Q: The target is a YgiT-type zinc finger domain-containing protein from Gammaproteobacteria, possibly just one domain of it: MNTRTCSICEMGQLILHTEMVTVEYLGQQDQIESQYSMCDYCNSEQAGADEARFNQLAMNAFKKQELKTV

The starting design is a 93-residue minibinder: GLSDEELIERFTERILAEFREFDLDVSRETAERAARRVVDAAETVESRVELYDRMPEAVEEELPGYPPWLLLHVTTSNFEFLARVQGLDMPPN

Structure prediction before any mutation:
Amino acid sequence: MNTRTCSICEMGQLILHTEMVTVEYLGQQDQIESQYSMCDYCNSEQAGADEARFNQLAMNAFKKQELKTV
Amino acid sequence: GLSDEELIERFTERILAEFREFDLDVSRETAERAARRVVDAAETVESRVELYDRMPEAVEEELPGYPPWLLLHVTTSNFEFLARVQGLDMPPN
């Protein structure tokens, strides 16, 4: 199981979450997958480099889709 | 150390850069207000967990309507820097 120690409290493990979030681009609203991690000790929510990269790719795919429908 | 205004400027530039990376617009004035709220919150906290709990709230107050994960990434990427400025580098326990 690949988990990271929480960098905020240094006591918990970060658990990866994937959720659908509502986003808007060019006046269009849709839902895309979004990743973030939550510490199982301090309950902090974090978006590190891996999560940000995933979220960027999902957002870019959404933007490309919206541009094609113009 | 860095003065509060230097910290605010550093955060402002980071917010602008991250928004540009994701092709989202934000004014420098709005980014500065968000950065100021974060720096102000950092001065009143007593722990790393409290600082991290306060940072997303402070950013969100000035940047409503942006993707929550982006605001969270801004917080995550800059947390350790602020923690060190406030003497919250690492809990000794």
């Amino acid at each position: 199981m690949n988990t990271r120690t929480c960098s905020i409290c240094e006591m918990g493990q970060l658990i990866l979450h994937t959720e659908m979030v509502t986003v808007e681009y060019l006046g269009q609203q849709d839902q895309i997958e979004s990743q973030y991690s939550m510490c199982d000790y301090c309950n902090s929510e974090q978006a590190g480099a891996d999560e940000a990269r995933f979220n960027q790719l999902a957002m870019n795919a959404f933007k490309k889709q919206e541009l094609k429908t113009v | 150390g860095l003065s509060d205004e230097e910290l605010i400027e550093r955060f402002t530039e980071r917010i602008l850069a991250e928004f540009r990376e994701f092709d989202l617009d934000v004014s420098r004035e709005t980014a500065e207000r968000a950065a100021r709220r974060v720096v102000d919150a950092a001065e009143t906290v007593e722990s790393r967990v409290e600082l991290y709990d306060r940072m997303p709230e402070a950013v969100e107050e000035e940047l409503p309507g942006y993707p929550p994960w982006l605001l969270l990434h801004v917080t995550t990427s800059n947390f350790e820097f602020l923690a060190r400025v406030q003497g919250l580098d690492m809990p000794p326990n």

Where do the two meet?

A: The site includes the target's loop from Ser7 to Met11, its stretch from Cys42 to Ala47, and a helix bearing Ala52, Asn55 and Gln56. The binder faces it mainly with helices 3 and 4. All structures and binding changes here are computed, and none is confirmed by measurement.

Q: Each candidate is made from the incumbent, the best design so far, and compared with it. What does glutamine in place of the binder's Arg48 do?

A: It is predicted to impair binding. From helix 3, Arg48 hydrogen-bonds to the target backbone at Ser7 and Ile8. The glutamine candidate has no reliably modelled pose, so its contacts are unknown. The starting design remains the incumbent.

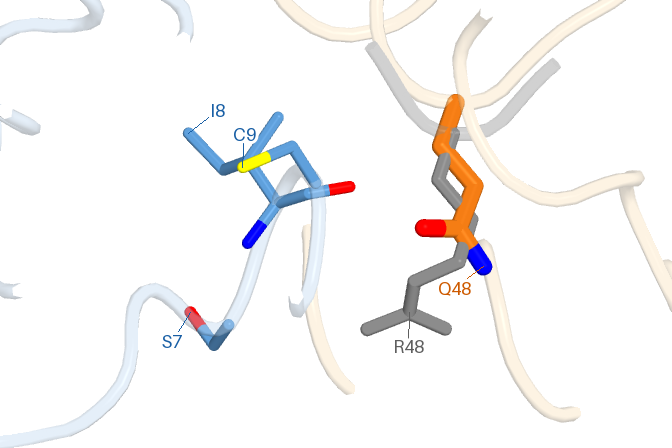
Glutamine (orange) in place of binder Arg48 (gray), with target Ser7, Ile8 and Cys9 in blue. In every panel, a dashed line is a polar contact in that particular model; the discussion ignores those that don't recur across predictions.

Q: What about arginine in place of Glu80, on helix 4?

A: The calculation disfavors it, and it is dropped. Glu80 only grazes the target's Ser7, yet with the charge reversed the binder cannot be placed with confidence. So faint a contact does little to explain the result.

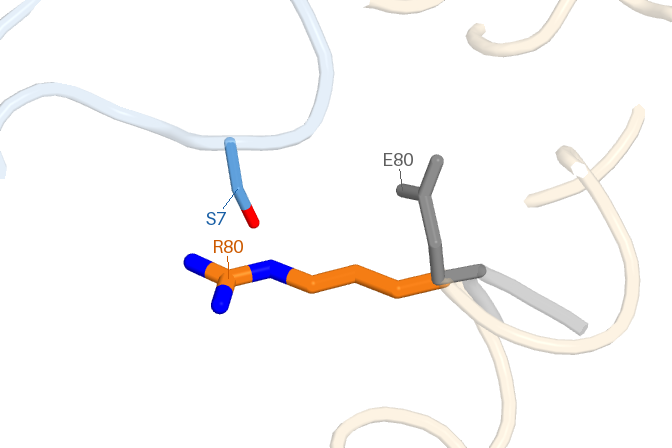
Arginine in place of binder Glu80, with target Ser7.

Q: And glutamate in place of Asp40, together with arginine in place of Pro56?

A: The pair gives a predicted gain and becomes the incumbent. Position 40, on helix 2, has no lasting target contact with either side chain. Pro56 on helix 3 has none either, but Arg56 lies against the target's Glu45 and forms a salt bridge with it. That charge pairing is a plausible cause, though the mutations are not separated.

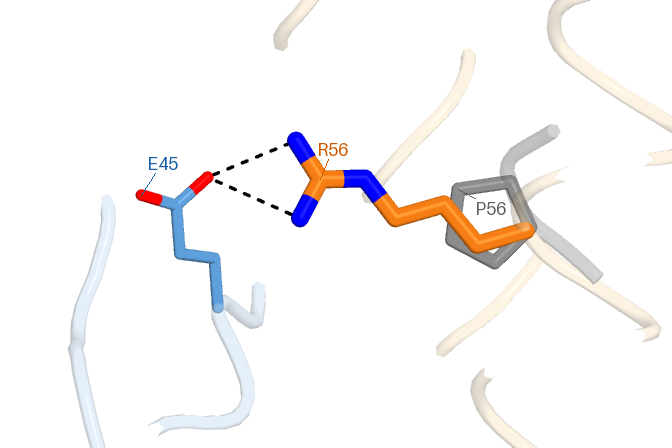
Arginine in place of binder Pro56, with target Glu45.

Q: How does tyrosine in place of Phe22 fare, with methionine in place of Leu72?

A: Predicted binding is about the same, so neither is kept. On helix 1, either ring rests on the target's Ala52 and Gln56. On helix 4, methionine retains leucine's contacts with target Glu45, Gln46 and Ala47 and also reaches Tyr36. The binder's Arg56 and His73 gain contacts too, but a busier interface brings no clear advantage here.

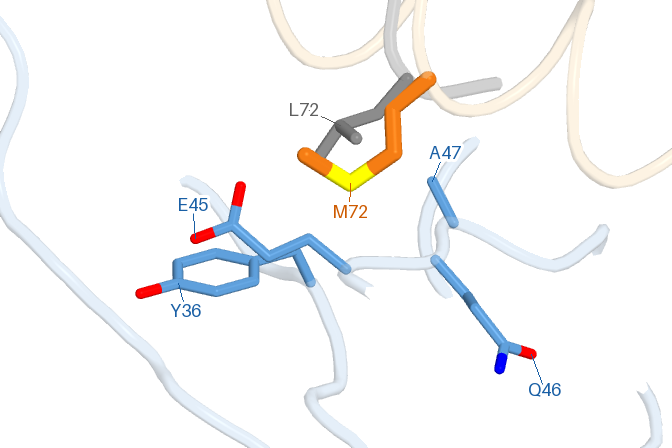
Methionine in place of binder Leu72, with target Tyr36, Glu45, Gln46 and Ala47.

Q: What happens with lysine in place of Arg56 and alanine in place of Ser77?

A: The calculation sees little difference, and the incumbent stays. Lysine keeps the positive charge but loses the salt bridge to target Glu45, while position 77 on helix 4 makes no steady contact either way. Meanwhile, binder Arg48 meets target Glu10, and binder Glu80 hydrogen-bonds to target Ser7. These may compensate, or the bridge may be dispensable.

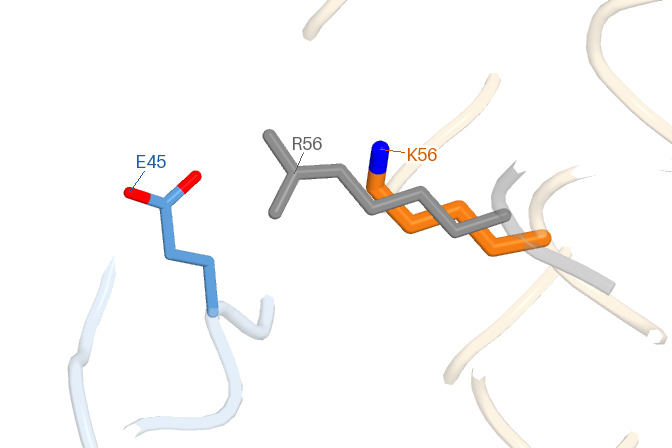
Lysine in place of binder Arg56, with target Glu45.

Q: What does arginine in place of Phe79 do?

A: It brings a predicted loss and is set aside. Phe79, on helix 4, sits against the target's Ile8, and arginine still touches that residue. The likely difference is chemical: an aromatic ring suits isoleucine's hydrocarbon surface better than a flexible chain with a charged tip.

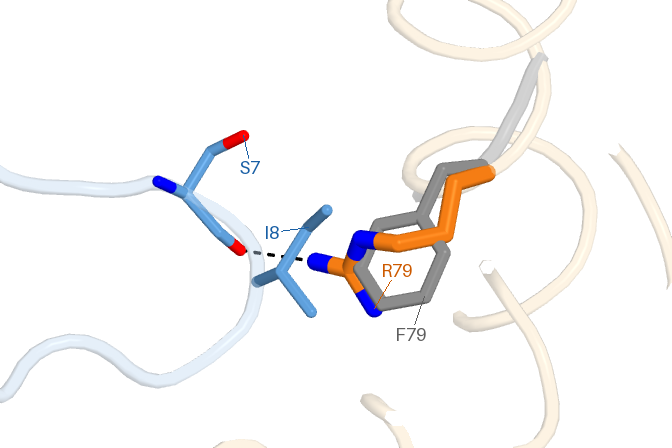
Arginine in place of binder Phe79, with target Ser7 and Ile8.

Q: And lysine in place of Leu72?

A: That is roughly neutral in the prediction, so leucine stays. Lysine touches the target's Tyr36 and forms a salt bridge with its Glu45, but gives up Gln46 and Ala47. The new charge pair may simply offset the lost packing.

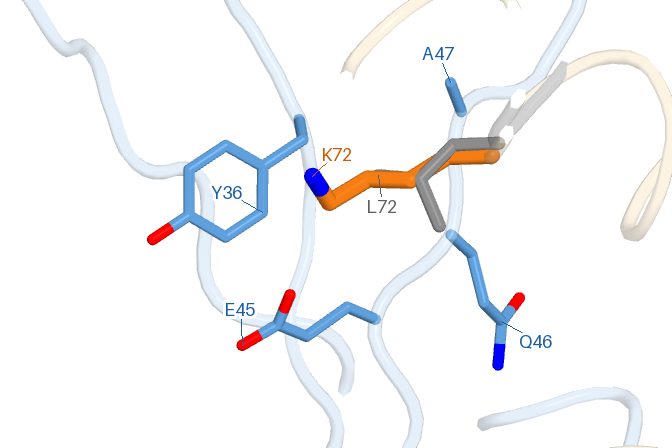
Lysine in place of binder Leu72, with target Tyr36, Glu45, Gln46 and Ala47.

Q: What about isoleucine in place of Leu72?

A: Computed binding hardly moves, and the incumbent stands. Isoleucine covers target Glu45, Gln46 and Ala47 as leucine does, which fits their similar size and chemistry. Elsewhere, binder Asp23 pairs with target Lys63 and binder Arg56 bonds to the target's Glu45 backbone, without evident benefit.

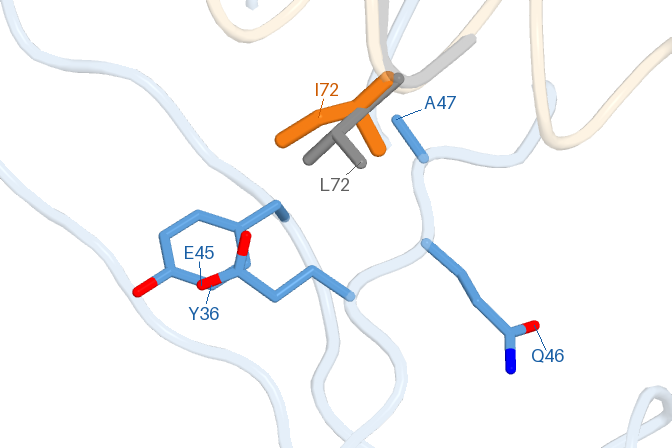
Isoleucine in place of binder Leu72, with target Tyr36, Glu45, Gln46 and Ala47.

Q: How does valine in place of Arg48 compare?

A: It is predicted to bind about as well, and is not adopted. Valine's side chain cannot make arginine's hydrogen bonds to the target backbone, but it nestles against the target's Ile8. Binder Glu80 and Pro92 also pick up target Ser7 and Cys9, respectively. Arginine's bonds therefore seem replaceable, perhaps by nonpolar packing that glutamine supplies less well.

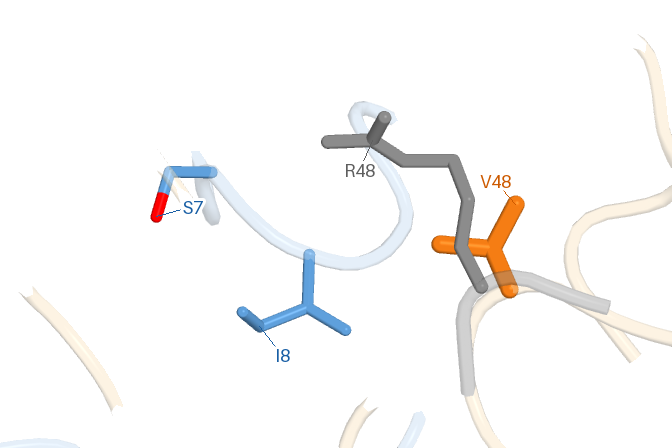
Valine in place of binder Arg48, with target Ser7 and Ile8.

Q: What comes of isoleucine in place of Tyr52, plus phenylalanine in place of Leu72?

A: This candidate is disfavored by the calculation and dropped. Tyr52, on helix 3, spans target Ile8, Ser44 and Glu45 and hydrogen-bonds to the Glu45 backbone; isoleucine retains only Ile8. Phe72 keeps leucine's partners and adds target Tyr36. Some contacts appear elsewhere, while binder Arg48 loses its bond to target Ser7. Removing the tyrosine looks the likelier cause, but the bulkier ring at 72 could contribute.

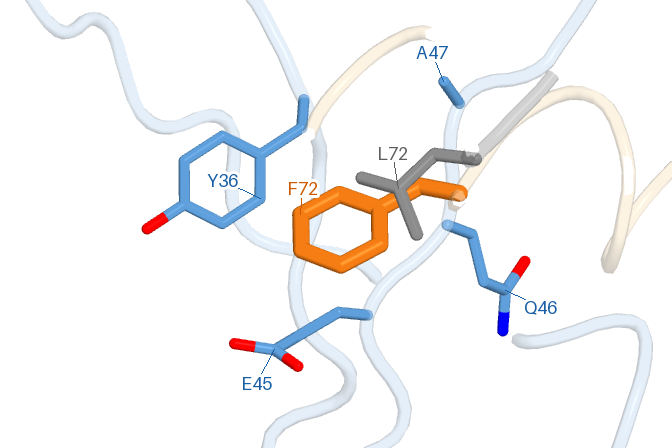
Phenylalanine in place of binder Leu72, with target Tyr36, Glu45, Gln46 and Ala47.

Q: And lysine in place of Phe79?

A: The mutation is predicted to impair binding, so phenylalanine stays. Lysine leaves the target's Ile8 to touch and hydrogen-bond with Ser7. Taken with the arginine result, this suggests that nonpolar cover for Ile8 is worth more than what a positively charged side chain offers here.

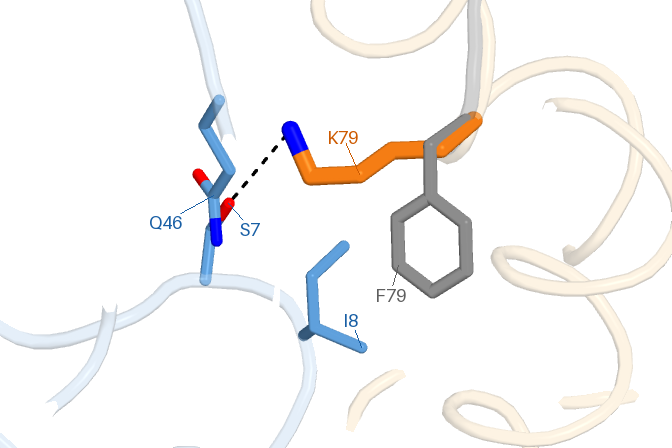
Lysine in place of binder Phe79, with target Ser7, Ile8 and Gln46.

Q: What does asparagine in place of Asp23 do?

A: It leaves predicted binding essentially unchanged and is not retained. Asp23 lies in a loop with no stable target contact, and asparagine merely brushes the target's Lys63. Binder Met90 also meets target Cys9. The charge at this peripheral position seems to matter little.

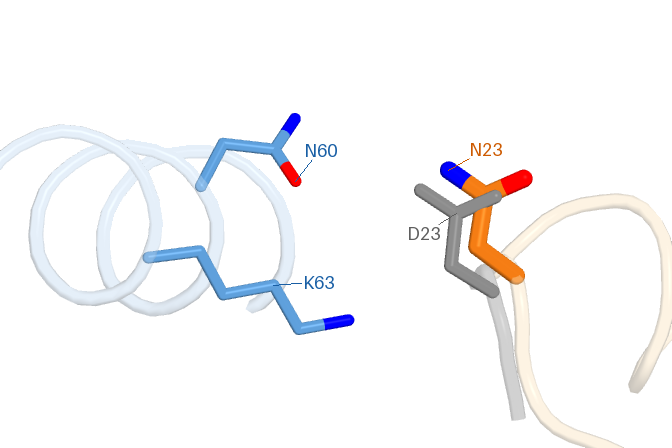
Asparagine in place of binder Asp23, with target Asn60 and Lys63.

Q: How about histidine in place of Arg48, with glycine in place of Leu72?

A: The predicted loss is large, and the incumbent holds. No trustworthy pose emerges, so the new contacts cannot be read. Histidine may fail to reach the target's Ser7 and Ile8, while glycine removes the side chain that covers target Glu45 to Ala47 and may loosen helix 4. Either or both could be responsible.

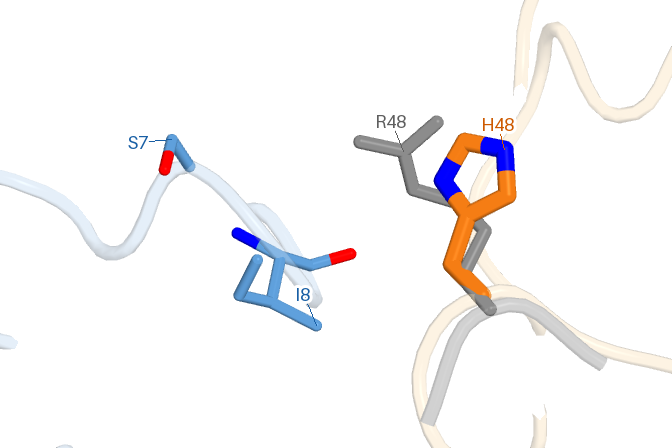
Histidine in place of binder Arg48, with target Ser7 and Ile8.

Q: What happens with alanine in place of Glu5?

A: The calculation favors it, making this the new incumbent. Neither residue at this helix 1 position steadily touches the target. Elsewhere, binder Arg48 gains contact with target Glu10 and binder Glu80 bonds to target Ser7, while binder Trp69 loses target Ala52. Alanine might help the helix form, but direct contacts do not explain the result.

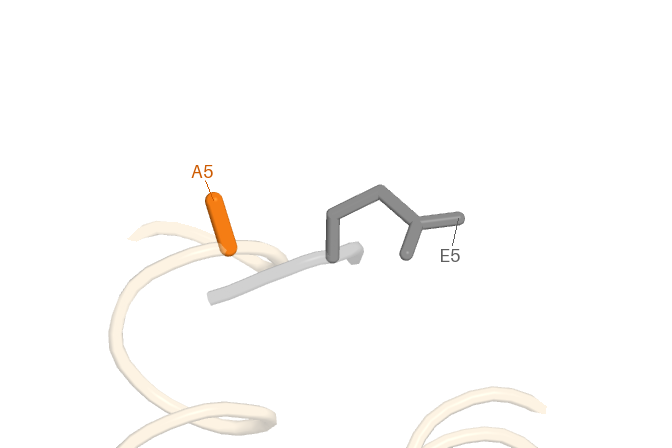
Alanine in place of binder Glu5, with no target residue near enough to draw.

Q: And methionine in place of Arg56, along with alanine in place of Pro92?

A: Together they give a predicted loss, and both are discarded. Uncharged methionine loses the salt bridge to target Glu45. Pro92, in the binder's terminal loop, rests on target Cys9 and Met11, which alanine no longer holds. The recently gained Arg48 and Glu80 contacts also vanish, although binder Met90 reaches target Glu10. The cost cannot be assigned to either mutation alone.

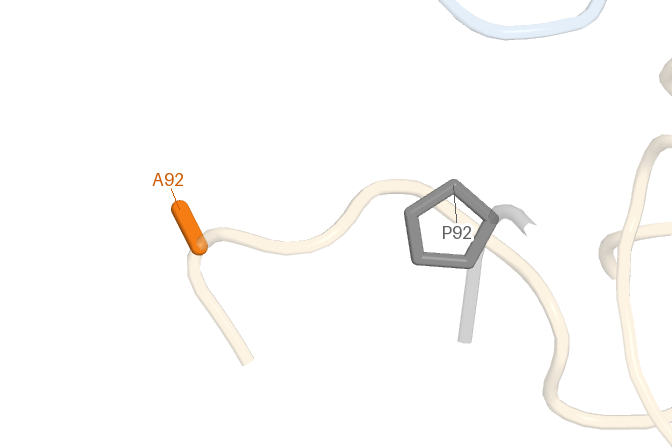
Alanine in place of binder Pro92, with the old binder overlaid on the new pose and no target residue near enough to draw.

Q: What about isoleucine in place of Thr76?

A: It is predicted to improve binding and is carried forward. On helix 4, threonine touches the target's Ala47 and hydrogen-bonds to its backbone. Isoleucine trades that for packing against target Ile8 and Gln46. Binder Trp69 also regains target Ala52, and binder His73 settles against target Ala47 and Gly48. A better nonpolar fit apparently outweighs the lost hydrogen bond.

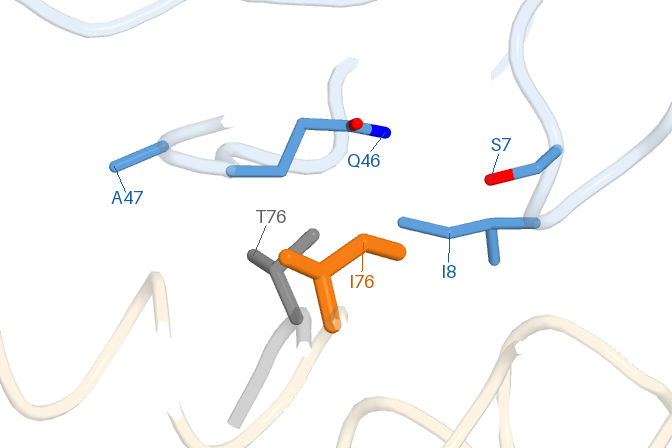
Isoleucine in place of binder Thr76, with target Ser7, Ile8, Gln46 and Ala47.

Q: How does asparagine in place of Asp53 fare, with valine in place of Phe79?

A: The calculation strongly disfavors the pair, so neither is kept. Asp53, on helix 3, only skims the target's Ser44, and asparagine has no steady contact. Valine still touches target Ile8 but offers less surface than phenylalanine. Binder Arg48, His73 and Pro92 also lose contacts with target Ser7, Gly48 and Met11, respectively. Losing the ring would fit the other results at 79, though a role for position 53 cannot be excluded.

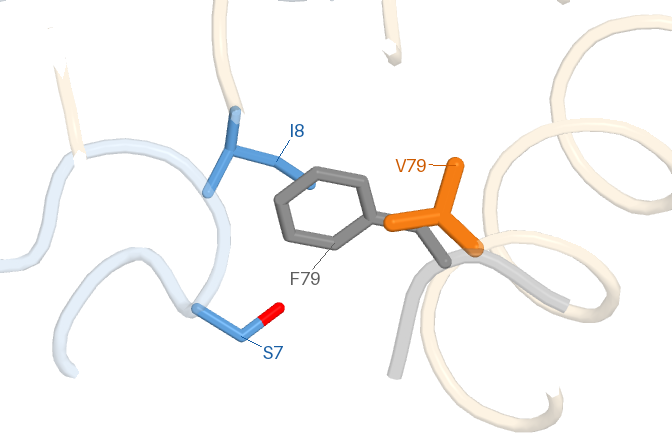
Valine in place of binder Phe79, with target Ser7 and Ile8.

Q: Which design comes out best overall?

A: The one with alanine in place of Glu5, glutamate in place of Asp40, arginine in place of Pro56 and isoleucine in place of Thr76. It shows a large predicted gain over the start, and its interface is modelled with confidence.

Its sequence is: GLSDAELIERFTERILAEFREFDLDVSRETAERAARRVVEAAETVESRVELYDRMREAVEEELPGYPPWLLLHVTISNFEFLARVQGLDMPPN

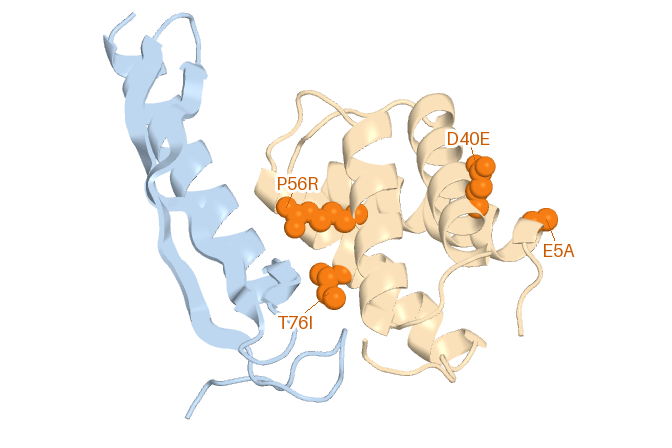
The whole final complex, with the target pale blue, the binder pale orange and the side chains that differ from the start as orange spheres.

Q: What does this target want from a binder?

A: The predictions favor nonpolar cover around the target's Ile8, supplied by the binder's Tyr52, Ile76 and Phe79. Alongside that packing, binder Tyr52 and His73 hydrogen-bond to the target backbone at Glu45 and Ala47. The binder's aromatic Phe22 and Trp69 lie against the target helix, and its Pro92 against the target loop.

In the favored design, binder Arg48 and Arg56 pair with target Glu10 and Glu45, and binder Glu80 bonds to target Ser7. There is some latitude: candidates with valine at 48 or lysine at 56 hold level, and position 72 accepts leucine, isoleucine, methionine or lysine, all with substantial hydrocarbon portions. Alanine at 5 is favored without touching the target.

The predictions argue against positive charge at 79 or 80 and glutamine at 48. On the less certain evidence of paired mutations, they also discourage shrinking Tyr52 or Phe79, putting glycine at 72 alongside histidine at 48, and removing Arg56 and Pro92 together.